Antibody Fv variants against SH3 domain-binding glutamic acid-rich-like protein

The target was SH3 domain-binding glutamic acid-rich-like protein from Neognathae.

Target sequence: MVIRVFVASSSGSVAIKKRQQDVVRFLEANRIEFEEVDITMSEEKRQWMYKNIPEDRQPAQGNPLPPQIFSDDRYCGDYDGFFESKESNTVFSFLGLKPSLASKES

Starting Fv, numbered sequentially along its heavy (H:) and light (L:) chains: VH: QITLKESGPTLVKPTQTLTLTCTFSGFSLSSGGRGVSWIRQPPGKALEWLASIYKYIPNIYNPSLKSRLTVTKDTSKNQVVLTMTNMDPVDTATYYCARIVRLGLDYWGQGTLVTVSS VL: DIQMTQSPSSLSTSVGDRVTITCRASQDISDDLAWYQQKPGKAPKLLIYDATSLQSGVASRFSGSGSGTDFTFTISSLQPEDVATYFCQQLYSLRLTFGQGTKLEIK

Here is the predicted structure of the unmutated complex.
């Protein structure tokens, strides 16, 4: 099982860059194995991301914005989903991983 | 197959700088959630963690040694380099590199004995 | 930093005996504890992760228990090849720390 975080490395948005960084630094600090998938220069990776988000979770307008988080082919969610999982201490469940019984998130 | 191997000098004089290279295969630091750690063990003594290097967070150093330690990586060559300044005879130890994952240090190099003497 | 206190520092016992080694953390580390075996002249080997989970390829006579601050490592029936030094290590912090080690010998 491979966690993938789709990002845009050359995004002009400070907010998007901060969200992407928040995700990847959190995962690394908890030693959760993942791959960063940069869609900036890859139409193939960007189209894969767009097509593999379930229709009922697509944004009402425009394209899905990074970061987008997958476990293999299963869509976990976007930044808002990730943030909510941190707030409710359910990040491992959000990612489809076995929760550590008393682990602290950092 | 995951392997790691330490290389560098086996004899260093006091005050000199030690440079060790960890060359690994079977994994890379191009992905997150895994790193390389340096650990040393004086002959007959306990293990002491020195530093860890990851992709997405700053390097982590043993606070008692932080002023003497630097780690760097070359992700394309699967190498991590430890630099330790102002070596002293008490720093005589076997130096290991190991892969650090969530579960622990799951793969270790064979280690290299570094002797610090005049 | 998190201090790991391991006991006993050495132990001499007979083949077939039950061996118990303890490890105490200076603060609650949840289950973020690993146990390593180090045979003379060799690198350490990860035996147990998450305090209680056996690493792949490790014999079932090895086990771990505990959470929080107090942890126990057990060999149910000591074998000759188990002569080694055993270390606990916390992974709760990114600043890793080891116990002092327990040298296990056979009478």
């Amino acid at each position: 099982m491979v966690i993938r975080v789709f990002v845009a490395s050359s995004s002009g948005s400070v907010a998007i860059k901060k969200r992407q960084q928040d995700v990847v630094r959190f995962l690394e600090a908890n030693r959760i194995e993942f791959e960063e998938v940069d869609i900036t220069m890859s139409e193939e990776k960007r189209q894969w991301m767009y097509k593999n988000i379930p229709e009922d979770r697509q944004p009402a307008q425009g394209n899905p914005l990074p970061p987008q988080i997958f476990s293999d082919d299963r869509y976990c969610g976007d930044y808002d989903g990730f943030f909510e999982s941190k707030e409710s201490n359910t990040v491992f469940s959000f990612l489809g991983l076995k929760p550590s019984l008393a682990s602290k998130e950092s | 197959q995951i392997t790691l191997k330490e290389s560098g000098p086996t004899l260093v004089k006091p005050t000199q700088t030690l440079t060790l290279t960890c060359t690994f295969s079977g994994f890379s630091l191009s992905s997150g959630g895994r790193g390389v750690s340096w650990i040393r063990q004086p002959p007959g003594k306990a293990l002491e963690w020195l530093a860890s290097i990851y992709k997405y967070i700053p390097n982590i150093y043993n606070p008692s040694l932080k002023s003497r330690l630097t780690v760097t990586k070359d992700t394309s060559k699967n190498q991590v380099v430890l630099t330790m300044t102002n070596m002293d005879p008490v720093d005589t130890a076997t130096y290991y590199c190991a892969r650090i994952v969530r579960l622990g240090l799951d793969y270790w190099g064979q280690g290299t004995l570094v002797t610090v003497s005049s | 930093d998190i201090q790991m206190t391991q006991s006993p520092s050495s132990l001499s016992t007979s083949v077939g005996d039950r061996v118990t080694i303890t490890c105490r953390a200076s603060q609650d580390i949840s289950d973020d504890l690993a146990w390593y075996q180090q045979k003379p002249g060799k690198a350490p080997k990860l035996l147990i992760y998450d305090a209680t989970s056996l690493q792949s390829g490790v014999a079932s006579r090895f086990s771990g228990s505990g959470s929080g601050t107090d942890f126990t490592f057990t060999i149910s029936s000591l074998q000759p090849e188990d002569v080694a030094t055993y270390f606990c290590q916390q992974l709760y912090s990114l600043r890793l720390t080891f116990g002092q080690g327990t040298k296990l010998e056979i009478k």

All structures and outcomes here were computed predictions, and none was confirmed by experiment.

1. H:R34I ranked higher than the starting design and became the baseline. In CDR-H1, the arginine had formed a salt bridge with target E33, and isoleucine rested against the same glutamate. Nonpolar contact apparently served better than the charge pair, perhaps because a compact side chain costs less to immobilize.

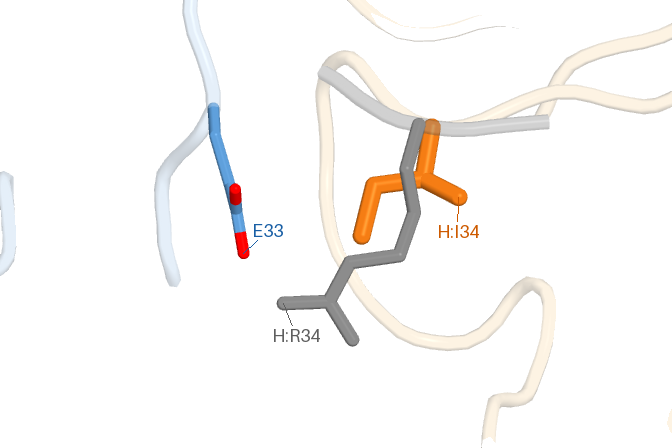
H:R34I beside target E33, with the old side chain in gray, the new one in orange and the target in blue. In every panel, a dashed line is a polar contact in that particular model; the text counts only contacts that most of the models share.

2. With H:Y56K, predicted affinity fell sharply. The CDR-H2 tyrosine had lain against target V24, E28, F34 and E36 and hydrogen-bonded to E36. Lysine kept the contacts with E28, and both it and H:K55 formed salt bridges with E36, but it lost V24 and F34, while H:I57 lost its backbone bond to E28 and its contact with target A29. The added charge pairs seemed a poor substitute for the ring.

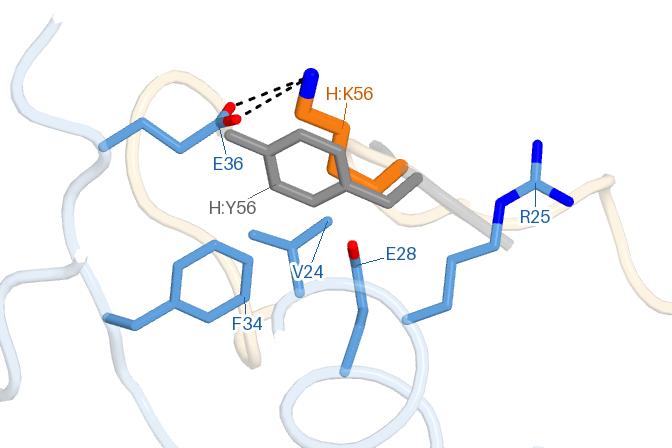
H:Y56K among target V24, R25, E28, F34 and E36.

3. L:L91Q left the ranking about level, so the baseline kept leucine. At this CDR-L3 position, glutamine preserved the backbone hydrogen bond to target R31 but gave up leucine's packing against it, which suggested that this packing contributed little.

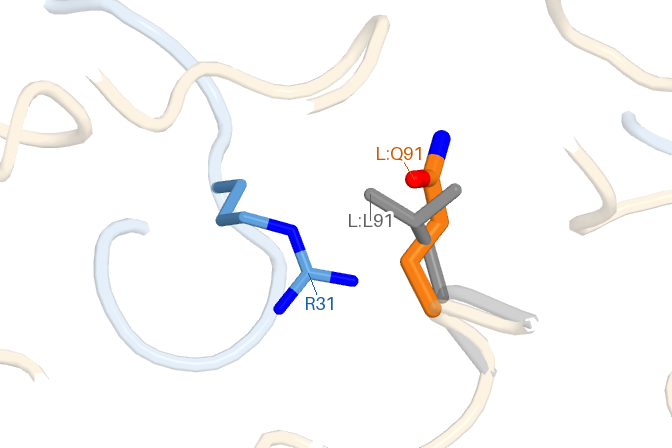
L:L91Q next to target R31.

4. H:K55P ranked far lower. The CDR-H2 lysine had made a backbone hydrogen bond to target E28, and the variant could not be placed reliably on the target. Proline lacks an amide hydrogen and restricts the backbone, either of which could have disrupted the loop's hold on E28.

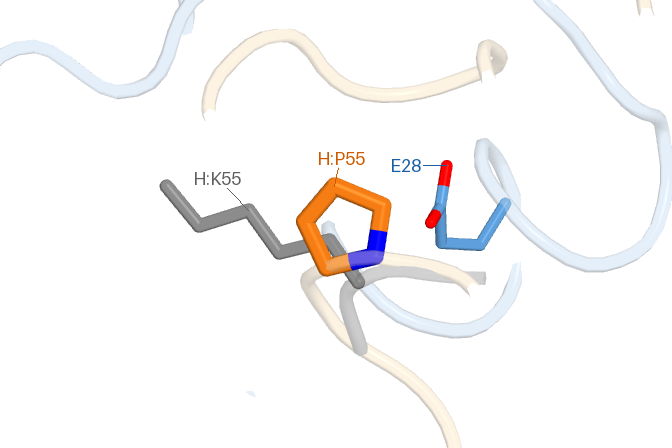
H:K55P with target E28.

5. Predicted affinity dropped steeply with H:G32Y. This CDR-H1 glycine had been hydrogen-bonded to target F34, main chain to main chain, whereas the variant yielded no dependable binding geometry. So close an approach may have left no room for a ring.

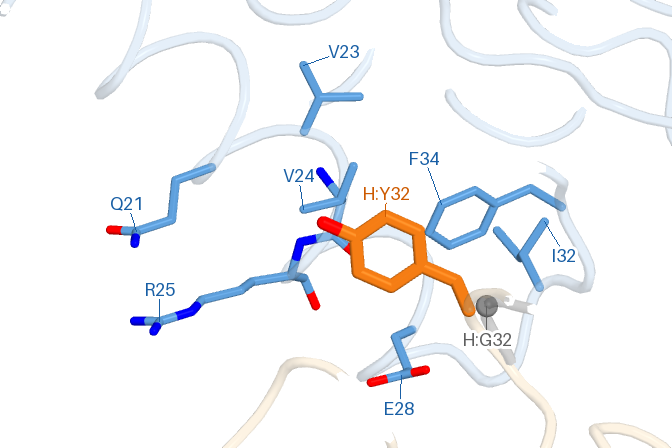
H:G32Y laid onto the baseline pose, near target V24, R25, E28, I32 and F34.

6. H:G32V also ranked far below the baseline. Its placement was uncertain, leaving the fate of the bond to target F34 unknown. Since the smaller valine fared badly too, the position probably depended on glycine's minimal size or its backbone freedom.

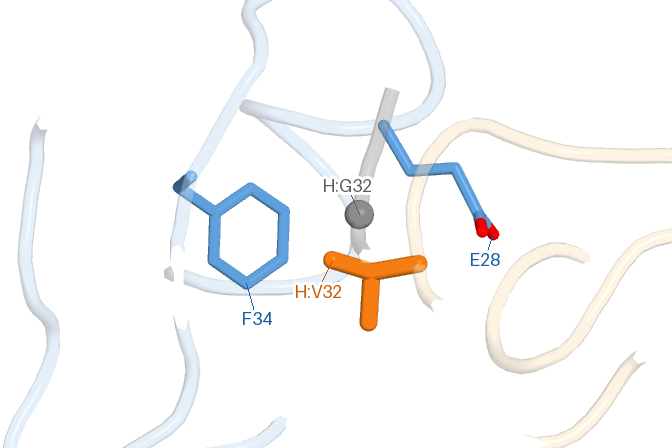
H:G32V alongside target E28 and F34.

7. H:I57H lowered predicted affinity. Histidine retained this CDR-H2 position's contacts with target E28 and A29 but no longer reached R25, which H:P58 touched instead. H:S31 also lost a hydrogen bond to target E35. The more polar ring may have fitted the target helix less well than isoleucine.

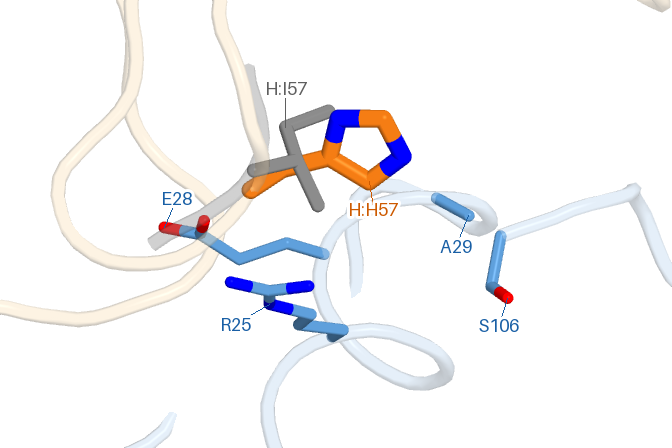
H:I57H with target R25, E28, A29 and S106.

8. The H:Y54A variant ranked much lower. In CDR-H2, this tyrosine had leaned on both target E28 and R31, and with alanine the predicted complex was unreliable. A methyl group presumably could not fill the space between those long side chains.

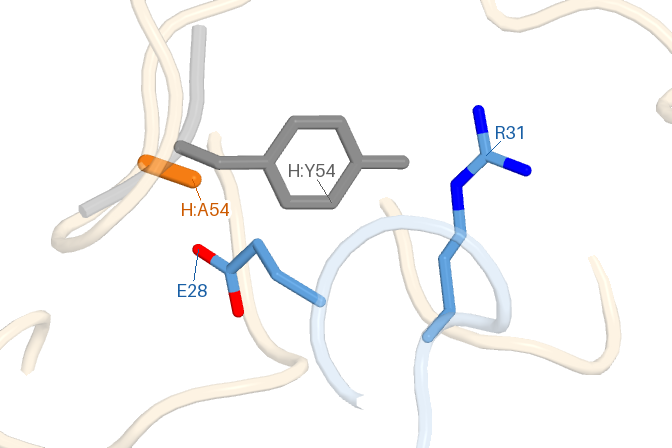
H:Y54A near target E28 and R31.

9. H:I100K brought a large fall in predicted affinity. The CDR-H3 isoleucine had only grazed target R31, yet the lysine variant had no well-defined position on the target. Placing a positive charge beside that arginine was a plausible cause.

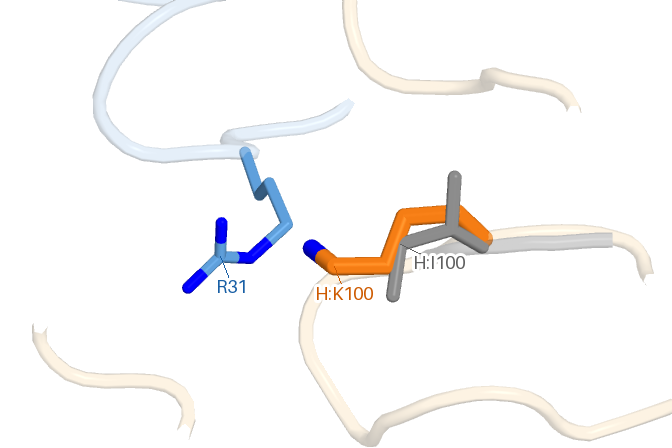
H:I100K overlaid on the baseline pose, beside target R31.

10. H:G33Y fell far down the ranking. The CDR-H1 glycine had supplied a backbone hydrogen bond to target E28, and no trustworthy arrangement emerged with tyrosine. As at the preceding glycine, the loop probably ran too near the target to accept bulk.

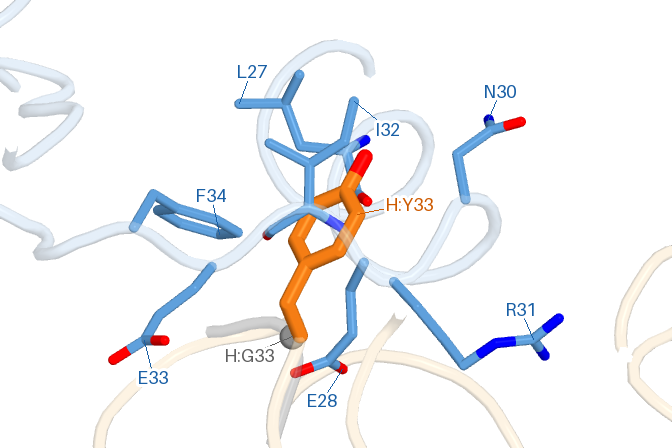
H:G33Y superimposed on the baseline pose, among target L27, E28, N30, R31, I32, E33 and F34.

11. For H:Y56D, predicted affinity was far lower. The tyrosine's broad contact gave way to a complex too uncertain to interpret. Aspartate removed the ring and would have put negative charge near target E28 and E36, so lost packing and repulsion may both have contributed.

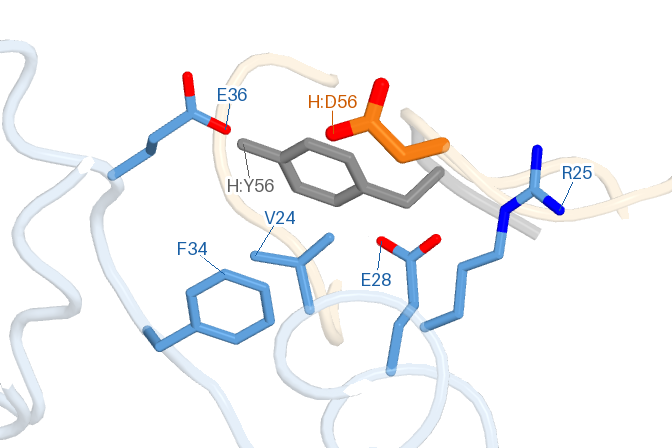
H:Y56D laid onto the baseline pose, with target V24, R25, E28, F34 and E36.

12. L:L91T ranked much lower than the baseline. Leucine had touched target R31 and made a backbone bond to it, while the threonine variant could not be positioned with confidence. Lost packing alone was an unlikely explanation, because glutamine had shed it harmlessly. Threonine's branching next to the backbone may instead have disturbed CDR-L3.

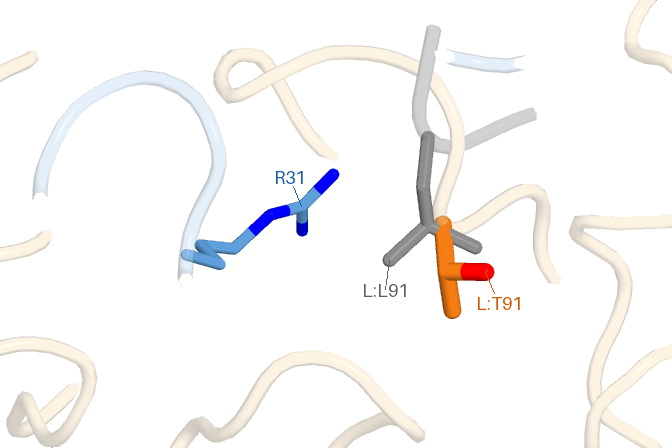
L:L91T beside target R31.

13. Predicted affinity rose with H:S31F, which joined H:R34I in the baseline. The CDR-H1 serine had hydrogen-bonded to E35, on a target strand, and phenylalanine lay against that residue instead. The ring may have gained more by covering the glutamate's carbon chain than serine had from a bond that competed with water.

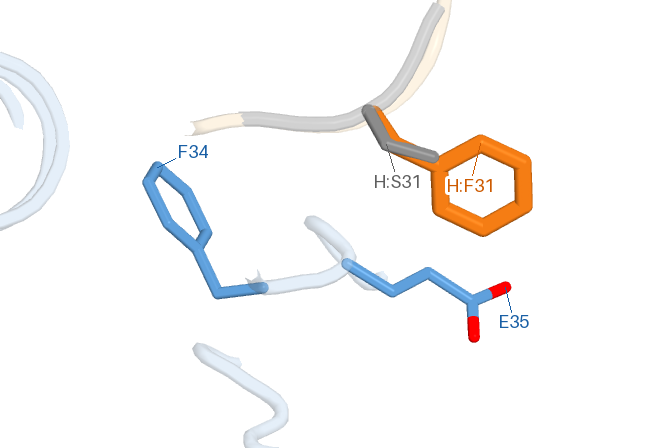
H:S31F next to target F34 and E35.

14. H:R102D ranked far below the new baseline. The CDR-H3 arginine had rested against target R31, and although aspartate offered a complementary charge, no credible binding mode was predicted. The long side chain may have mattered more than charge matching, whether for contact or for loop shape.

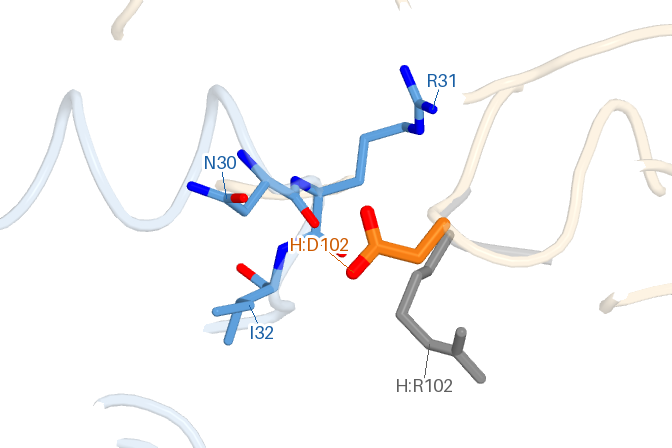
H:R102D overlaid on the baseline pose, near target N30, R31 and I32.

15. H:I57Y cut predicted affinity substantially. Tyrosine kept isoleucine's packing with target R25, E28 and A29 and its backbone bond to E28, and H:P58 gained contact with R25. These contacts did not explain the fall, though both rings tried here ranked below isoleucine.

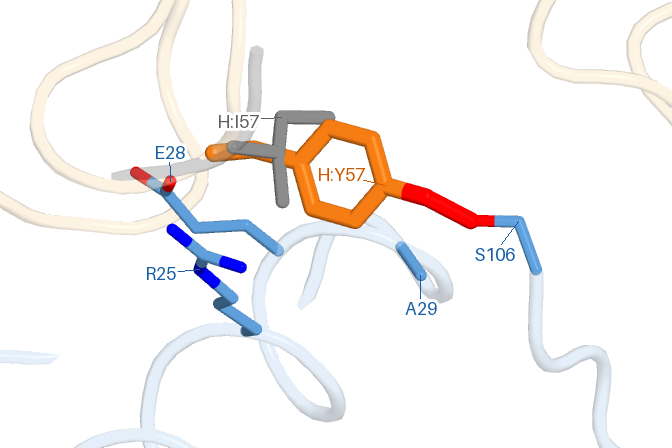
H:I57Y among target R25, E28, A29 and S106.

16. H:V101G ranked higher and was carried into the baseline. Valine in CDR-H3 had made only marginal contact with target R31, whereas glycine formed a backbone hydrogen bond to it. Neighboring H:R102 stopped packing against R31, leaving their like charges close together. Added flexibility probably let the backbone make a bond worth more than that cost.

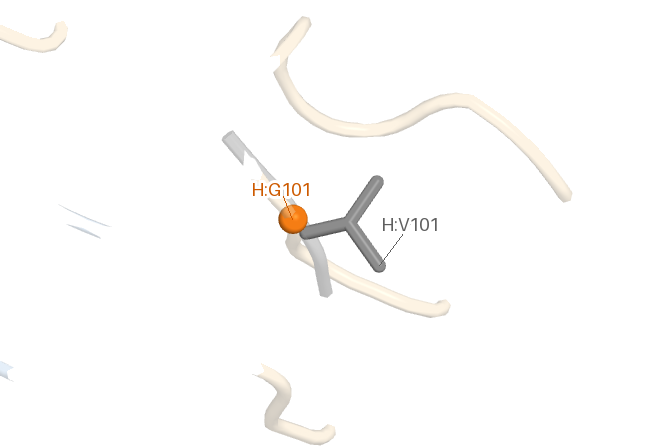
H:V101G, with no target residue near enough to be drawn.

17. With H:Y56R, predicted affinity fell. Arginine replaced the tyrosine's packing and hydrogen bonds with salt bridges to target E28 and E36. Elsewhere, H:K55 paired with target E36, H:F31 touched E33 and H:R102 made a backbone bond with R31, but E28 lost its backbone bonds from H:G33 and H:K55 and its contact with H:Y54. As with lysine, favorable charges apparently could not replace the ring's fit.

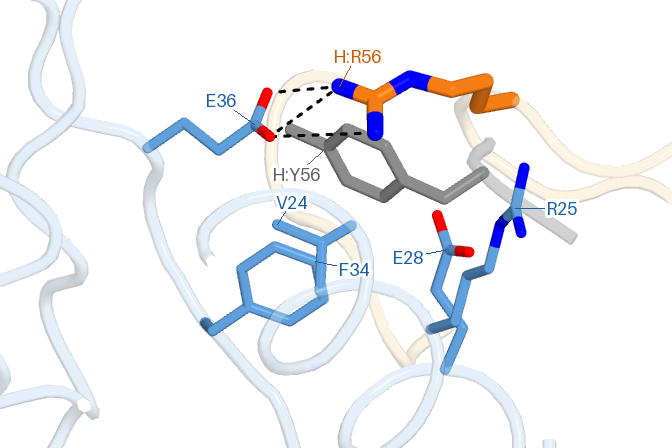
H:Y56R with target V24, R25, E28, F34 and E36.

The best design overall was H:S31F/H:R34I/H:V101G, which ranked far higher than the start and had a confidently predicted interface.

Final sequence: VH: QITLKESGPTLVKPTQTLTLTCTFSGFSLSFGGIGVSWIRQPPGKALEWLASIYKYIPNIYNPSLKSRLTVTKDTSKNQVVLTMTNMDPVDTATYYCARIGRLGLDYWGQGTLVTVSS VL: DIQMTQSPSSLSTSVGDRVTITCRASQDISDDLAWYQQKPGKAPKLLIYDATSLQSGVASRFSGSGSGTDFTFTISSLQPEDVATYFCQQLYSLRLTFGQGTKLEIK

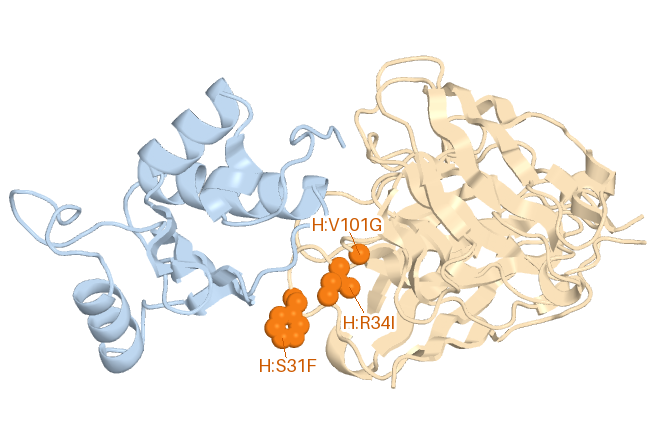
The final complex, with the target in pale blue, the binder in pale orange and the side chains that differ from the start as orange spheres.

The predictions favored a binder built around target E28 and R31. E28 was held by backbone hydrogen bonds from H:G33, H:K55, H:Y56 and H:I57. Around it, the preferred residues were tyrosine at H:54 and H:56, isoleucine at H:57, and glycine at H:32 and H:33, where CDR-H1 met the target through its backbone. Against target E33 and E35, hydrophobic H:I34 and H:F31 outranked the original polar partners.

Around target R31, the predictions favored nonpolar H:I100, flexible H:G101, arginine over aspartate at H:102, and leucine or glutamine at L:91. The final model also placed L:D32 in a salt bridge with target K104 and L:L94 against target A29, though neither position was varied.

The mutations to avoid, as predicted, were those that added side chains at the CDR-H1 glycines, removed the ring at H:54, or introduced proline at H:55, rings at H:57, lysine at H:100 or threonine at L:91. Charge complementarity alone was a poor guide: every mutation that introduced a charged residue lowered predicted affinity, even when new salt bridges formed.